# Recognition of an acidic cupin surface by an antibody Fv

The surface covered by this binder spanned strands and loops of a *Microbacterium* (S)-ureidoglycine aminohydrolase cupin domain-containing protein, where aspartates and glutamates lay among hydrophobic side chains. All structures and binding effects described here were computed, not measured.

Target sequence: MTRLEPFQPLDVAAVDVAGISVPDDLRLEGEPSTGFIDVAVVGDTTVGIWEMTAGSMRDIEADEVFVVVSGEATVELIGEDGQVTRTIELRAGSLCRLETGMLTRWHVPVALRKVYILRDIEPEP

Starting Fv: VH: QVQLQESGPGLVKPSQTLSLTCSFSGFSLNEYKGSVGWIRQPSGKGLEWLAHIRRTGRKYYNPSLKSRLTISKDTSKNQVSLKITSVTAADTAVYFCARLSGNPAALDSWGQGTLVTVSS VL: DIQMTQSTSSLSASVGDRVTITCRASQSIKLHLNWYQQKPGKAVKLLIYWADILKSGVPSRFSGSGSGTDYTLTISSLQQEDFATYFCQQQNFKTGTFGQGTKLEIK

This is the structural model for those sequences.
Amino acid sequence: MTRLEPFQPLDVAAVDVAGISVPDDLRLEGEPSTGFIDVAVVGDTTVGIWEMTAGSMRDIEADEVFVVVSGEATVELIGEDGQVTRTIELRAGSLCRLETGMLTRWHVPVALRKVYILRDIEPEP
Amino acid sequence: QVQLQESGPGLVKPSQTLSLTCSFSGFSLNEYKGSVGWIRQPSGKGLEWLAHIRRTGRKYYNPSLKSRLTISKDTSKNQVSLKITSVTAADTAVYFCARLSGNPAALDSWGQGTLVTVSS
Amino acid sequence: DIQMTQSTSSLSASVGDRVTITCRASQSIKLHLNWYQQKPGKAVKLLIYWADILKSGVPSRFSGSGSGTDYTLTISSLQQEDFATYFCQQQNFKTGTFGQGTKLEIK
Repeated sequence: MTRLEPFQPLDVAAVDVAGISVPDDLRLEGEPSTGFIDVAVVGDTTVGIWEMTAGSMRDIEADEVFVVVSGEATVELIGEDGQVTRTIELRAGSLCRLETGMLTRWHVPVALRKVYILRDIEPEP
Repeated sequence: QVQLQESGPGLVKPSQTLSLTCSFSGFSLNEYKGSVGWIRQPSGKGLEWLAHIRRTGRKYYNPSLKSRLTISKDTSKNQVSLKITSVTAADTAVYFCARLSGNPAALDSWGQGTLVTVSS
Repeated sequence: DIQMTQSTSSLSASVGDRVTITCRASQSIKLHLNWYQQKPGKAVKLLIYWADILKSGVPSRFSGSGSGTDYTLTISSLQQEDFATYFCQQQNFKTGTFGQGTKLEIK
């Protein structure tokens, strides 16, 4: 069981992250899989590692900050009318903030791994 | 393949504590982004969400019932339990266990339910 | 606390009809809206989540729409197996509230 213990560094790239195929209702292109493993709880936050294999999917985001460790993505922000309102490009070293309820499309040409820090508490109305 | 099954006492006397257990298979709570929780339905009435618990042990309760509810998990047994204290006839209902997906939150798999009757 | 209202408790329709079931929230719920189907003797089934995302395995005749406080479930061509009770639900990962249900009956 992989855990981030105090004063004991973890090699993020070496952690095995088991993936599950993206469900049909969220899949856009290819046969992507996603997986995650939580490694620590710090206060109200959960720290973990997430991976998406090559492909495209839609997602609905949580309140999180993440840093990309490896891979690439184009991520589209979708407005309530279904139109792309913003697009970002991610690569290793990209630091990004997401907010709960953002509807996104992830296009991953090369498997992407990220470290996330997310709040385990719902957003306030 | 995801399956949840409720077990409970069937009959509980007023003022006692109602205890329910959900046993599930086809997923592990430790590997699931969401949570497992409880919903109830009195005969001929609507559905009322009660509580859910995440793999981290974070618990969420229906505010109107919070003082009477305790949810817990046993991850090694793939079980989630609910206790309701000081029951009355108003707690007579079918109790469902369900899997709550993460964000967006939706009850994507439900058990068949178990009837609990509160009667003297 | 957020309240969900399904103003129609019972609705009669025939096979082949287009059916619309409505749901209103007491305040904006920002697309945190799910639809469920309940039949006697069967497990409750998620149909639609996040207002308009069709759950995998649910027939394409089901669709959801709406925003803010007003949401709808539409069945484009009613089938025999669609006679059931339908619940809307506001759910975020903290709390949830169901509408009272709309029973869809054969005319």

The prefixes H: and L: mark the binder's heavy and light chains, and unprefixed residues belong to the target. Numbering is sequential along each chain.

## 1. H:Tyr32→Phe and L:Lys30→Arg

These replacements removed a hydroxyl from CDR-H1 and exchanged one cation for another in CDR-L1. The starting design had no reliable pose, so the original contacts were unknown. The pair seemed to hurt predicted binding. The variant could not be placed either, and the starting design was retained.

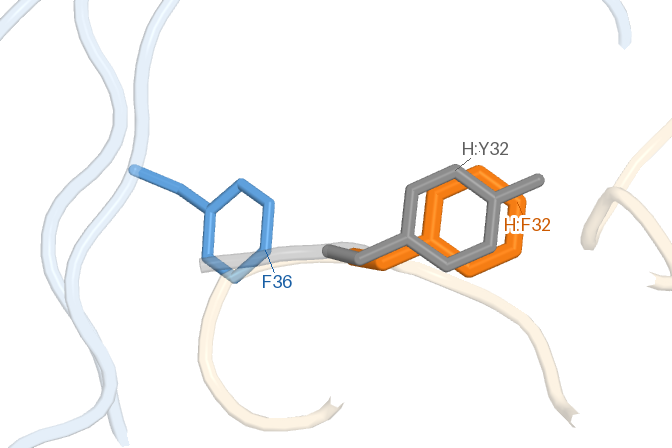
H:Tyr32→Phe beside Phe36, with the old side chain in gray, the new one in orange and the target in blue. In every panel, a dashed line is a polar contact in that particular model; a bond that most other predictions lack is treated as absent in the text.

## 2. H:Tyr60→Asn and L:Gln27→Phe

CDR-H2 lost an aromatic ring and CDR-L1 gained one, again at positions without known partners. Predicted binding weakened relative to the start. No dependable pose emerged to explain why.

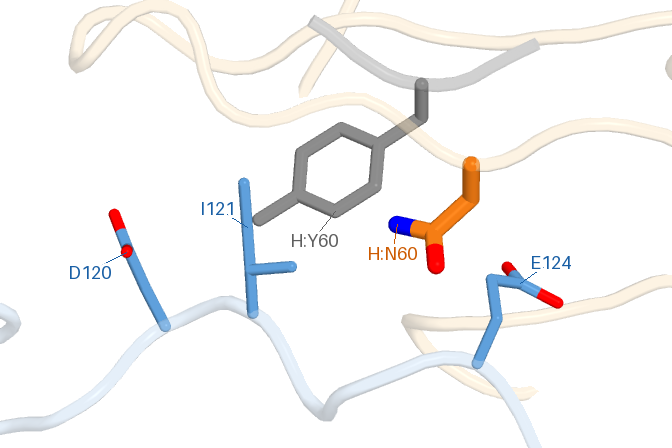
H:Tyr60→Asn with Asp120, Ile121 and Glu124.

## 3. H:Arg55→Pro and L:Tyr49→Asn

This variant gave up a CDR-H2 charge and a light-chain framework ring, neither with assignable contacts. Its modelled binding was worse than that of the start. Its placement remained too uncertain to interpret.

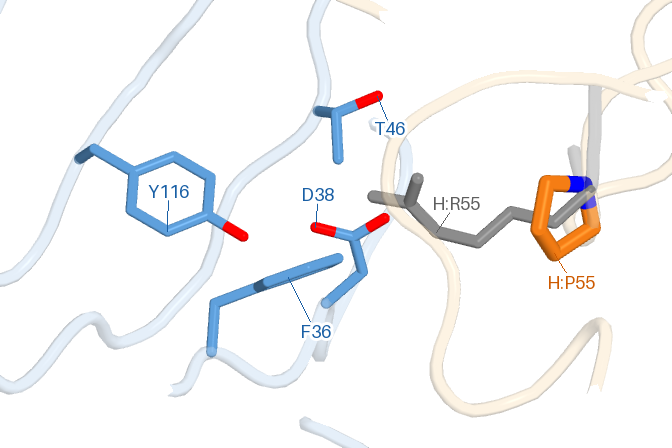
H:Arg55→Pro with Phe36, Asp38, Thr46 and Tyr116.

## 4. H:Tyr32→Phe and L:His32→Ile

The CDR-H1 replacement returned, now paired with an aliphatic side chain in place of a CDR-L1 histidine whose contacts were also unknown. The combination appeared to help predicted binding greatly, and it became the best design so far.

A defined pose emerged, with L:Ile32 resting against Ile60 and H:Phe32 grazing Phe36. A hydrophobic match between the isoleucines was a plausible reason, especially as H:Phe32 had not sufficed in variant 1, but neither replacement was tested alone.

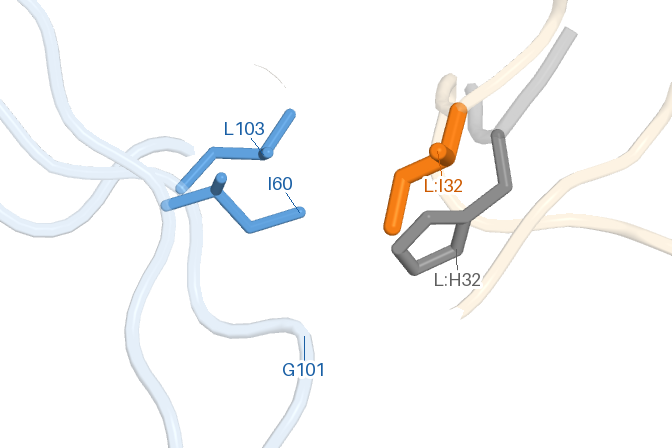
L:His32→Ile with Ile60, Gly101 and Leu103, the earlier binder superimposed on this variant's pose.

## 5. H:Asn103→Phe and L:Phe93→Ile

In CDR-H3, H:Asn103 lay against Leu26, Asp59 and Ile60, hydrogen-bonding to Asp59 and the backbone of target Arg58. In CDR-L3, L:Phe93 touched Thr100. Predicted binding fell sharply relative to variant 4, and the pose became uncertain. Phenylalanine could not supply the amide's hydrogen bonds, although the light-chain change may also have contributed.

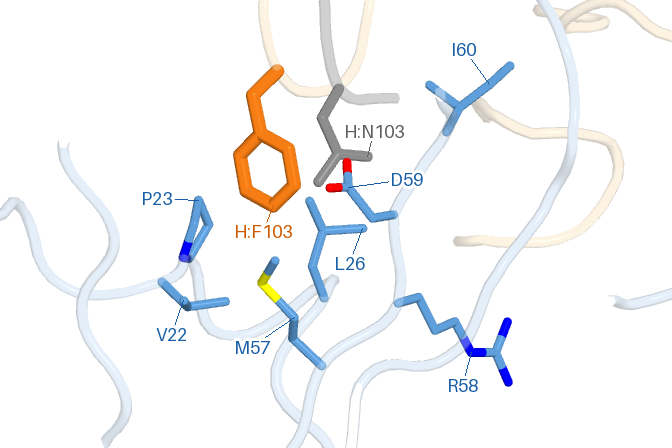
H:Asn103→Phe with target Leu26, Arg58, Asp59 and Ile60.

## 6. H:Arg58→Ser and L:Leu31→Phe

H:Arg58 in CDR-H2 leaned on Asp120 and Ile121, while L:Leu31 in CDR-L1 met Glu80 and Leu103. Computed binding was worse than that of the best design so far.

The serine hydrogen-bonded to the side chain and backbone of Asp120, and the phenylalanine added Gly79 to the leucine's partners. Losing a positive charge beside Asp120 may have outweighed these gains.

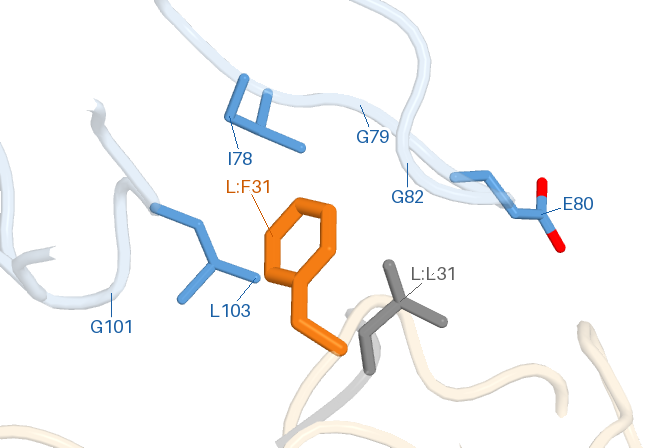
L:Leu31→Phe with Gly79, Glu80 and Leu103.

## 7. L:Trp50→Met

The CDR-L2 tryptophan covered target Arg58, Asp59, Ile60 and Leu103. Its replacement seemed to hurt predicted binding severely.

Methionine reached only Ile60 and Leu103. CDR-H3 loosened too: H:Asn103 lost its packing against Leu26 and Ile60, as did H:Ala105 against Ile60. The broad, rigid indole probably both filled this site and helped seat the heavy-chain loop.

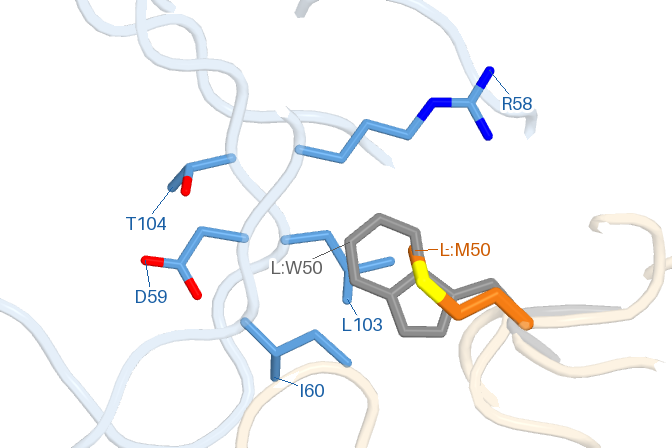
L:Trp50→Met with target Arg58, Asp59, Ile60 and Leu103.

## 8. L:Trp50→Phe and L:Ser56→Tyr

The same tryptophan became a smaller aromatic, while tyrosine replaced a CDR-L2 serine hydrogen-bonded to the side chain and backbone of Asp25. Modelled binding weakened greatly relative to variant 4, leaving no trustworthy pose. The smaller ring may have covered too little, or tyrosine may have crowded Asp25; the effects could not be separated.

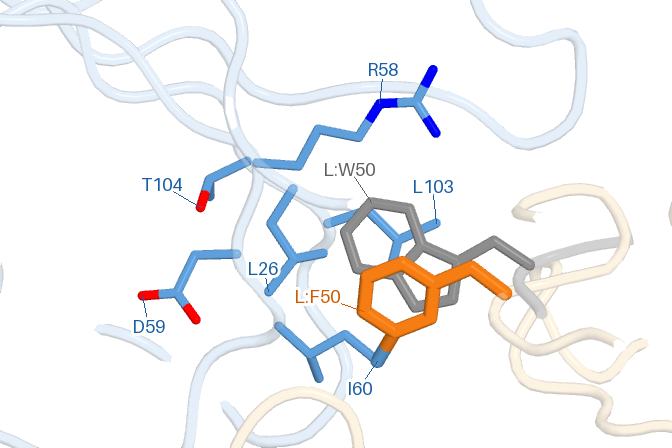
L:Trp50→Phe with target Leu26, Arg58, Asp59, Ile60 and Leu103.

## 9. H:Tyr60→Val and L:Tyr49→His

H:Tyr60 only brushed Asp120 and Ile121, whereas the framework residue L:Tyr49 hydrogen-bonded to Asp25 and lay against it and Leu26. Expected binding was far worse than that of the best design so far. The Fv could no longer be placed reliably. L:Tyr49, with its closer contacts, was the likelier loss, though this remained an inference.

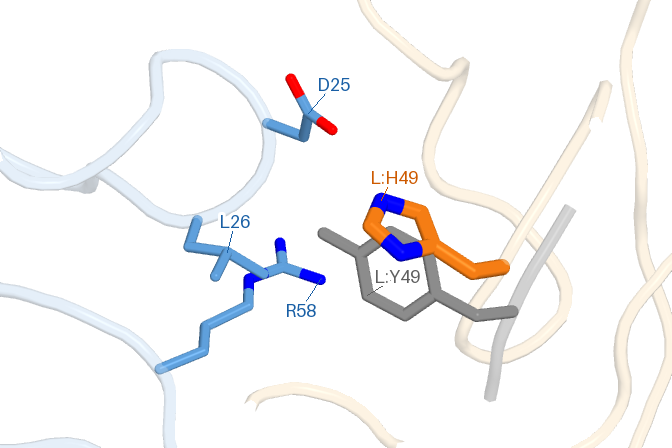
L:Tyr49→His with target Asp25, Leu26 and Arg58.

## 10. H:Asn103→Gly and L:Lys30→Asn

This variant removed the amide bonded to Asp59 and the lysine resting on Glu80. The pair appeared to hurt predicted binding badly.

Both new residues made only glancing contacts, and L:Lys55 lost its salt bridge to Asp25. Gains elsewhere, including a hydrogen bond from H:Lys33 to the Ile60 backbone, did not compensate. Poorer pairing with the target's carboxylates was a likely cause.

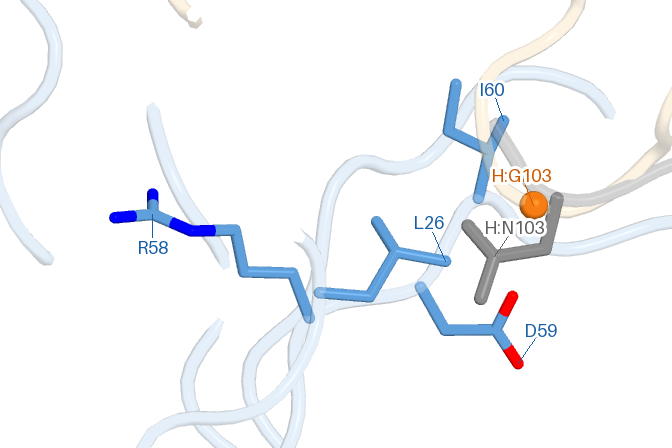
H:Asn103→Gly with target Leu26, Arg58, Asp59 and Ile60.

## 11. H:Pro104→Ala

This CDR-H3 proline only skimmed Leu26 and Ile60. Predicted binding improved relative to variant 4, and the alanine was carried forward in the new best design so far.

Alanine itself merely brushed Ile60. However, H:Lys33 gained a hydrogen bond to the Ile60 backbone and L:Lys55 settled against Asp25, while H:Asn103 gave up its bond to target Arg58 and its packing against Asp59 and Ile60. Releasing proline's backbone constraint perhaps allowed a better overall fit.

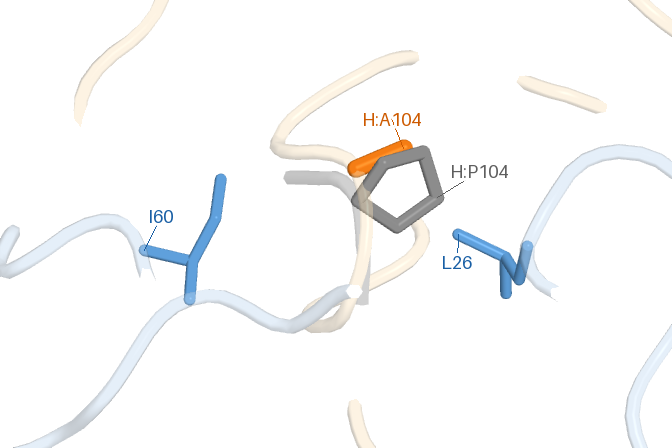
H:Pro104→Ala with Leu26 and Ile60.

## 12. H:Gly102→Ile

In the same loop, H:Gly102 made faint contact with Asp59 and Ile60. The change seemed to hurt modelled binding greatly.

Isoleucine scarcely reached Ile60. Although L:Ser28 gained a hydrogen bond to Glu80, the bond from H:Lys33 to Ile60 disappeared, as did the packing of H:Asn103 against Leu26 and L:Lys55 against Asp25. The loop probably depended on glycine's small size or backbone freedom.

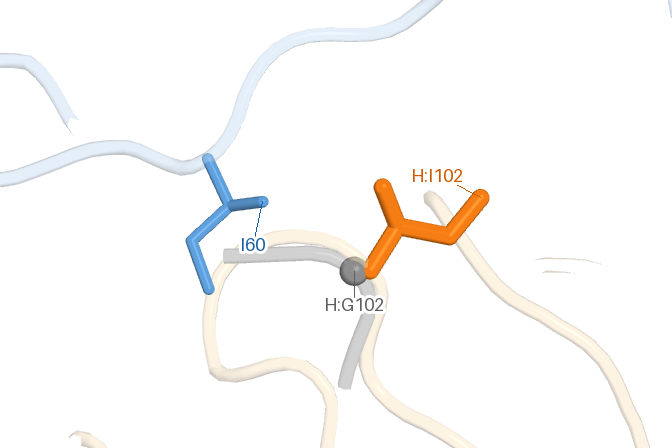
H:Gly102→Ile with Ile60.

## 13. H:Arg58→Val and H:Gly102→Leu

Valine replaced the arginine that lay against Asp120 and bonded to its backbone, and leucine replaced the same glycine. Computed binding weakened relative to variant 11.

Valine met Asp120 and Ile121 without a hydrogen bond, and leucine just grazed Ile60. Either the lost charge or the added loop bulk could have been responsible, consistent with variants 6 and 12.

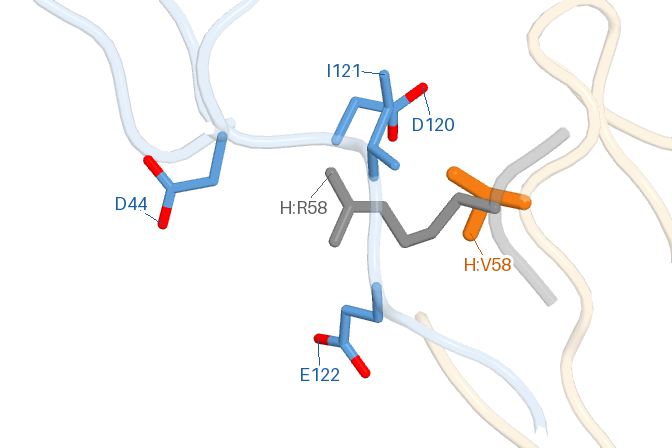
H:Arg58→Val with Asp44, Asp120, Ile121 and Glu122.

## 14. H:Asn103→Gly and L:Phe93→His

H:Asn103 now touched Leu26 and hydrogen-bonded to Asp59, while L:Phe93 contacted Ile60 and Thr100. Predicted binding was worse than that of the best design so far.

Glycine lacked the hydrogen bond, and histidine retained only Thr100. H:Arg54 also lost packing against Asp120, and the L:Ser56 backbone its bond to Asp25. A looser hold on Asp59 and Ile60 probably contributed, though neither replacement was isolated.

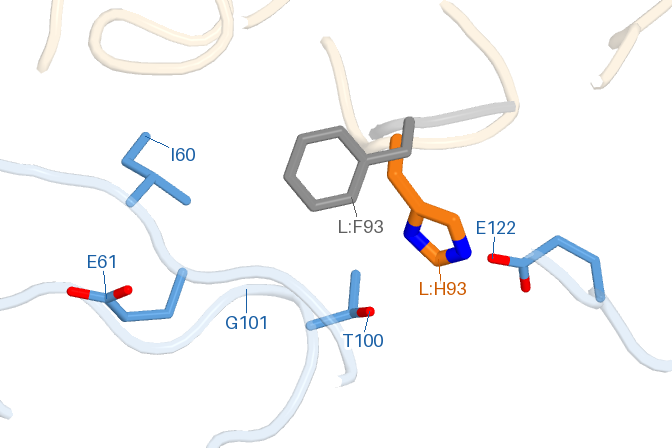
L:Phe93→His with Ile60, Glu61, Thr100 and Gly101.

## The resulting design and the target's preferences

Variant 11 was the best overall. It carried H:Tyr32→Phe, L:His32→Ile and H:Pro104→Ala, with a confidently modelled interface and far better predicted binding than the start.

Final Fv: VH: QVQLQESGPGLVKPSQTLSLTCSFSGFSLNEFKGSVGWIRQPSGKGLEWLAHIRRTGRKYYNPSLKSRLTISKDTSKNQVSLKITSVTAADTAVYFCARLSGNAAALDSWGQGTLVTVSS VL: DIQMTQSTSSLSASVGDRVTITCRASQSIKLILNWYQQKPGKAVKLLIYWADILKSGVPSRFSGSGSGTDYTLTISSLQQEDFATYFCQQQNFKTGTFGQGTKLEIK

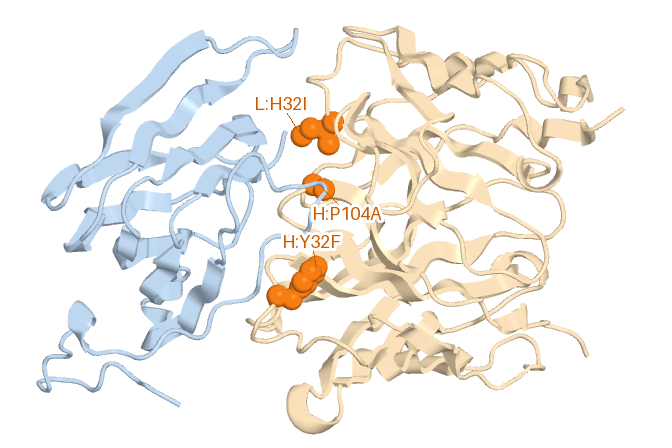
The final complex, with the target in pale blue, the binder in pale orange and side chains differing from the start as orange spheres.

The predictions favored a hydrophobic center over Ile60 and Leu103, built from a broad tryptophan at L:50, aliphatic residues at L:31 and L:32, and phenylalanine at L:93. Of these, only the tryptophan was tested alone.

Around it, they favored cations and hydrogen-bond donors facing carboxylates. H:Lys33 and H:Asn103 met Asp59; H:Arg55 met Asp38; H:Arg54, H:Thr56 and H:Arg58 met Asp120; and L:Tyr49, L:Lys55 and L:Ser56 met Asp25. CDR-H3 fared best with small residues flanking its asparagine: glycine at H:102 and alanine at H:104.

The predictions argued against shrinking L:Trp50 or adding bulk at H:102 and, on the evidence of paired replacements, against removing the charges and donors that faced the acidic rim.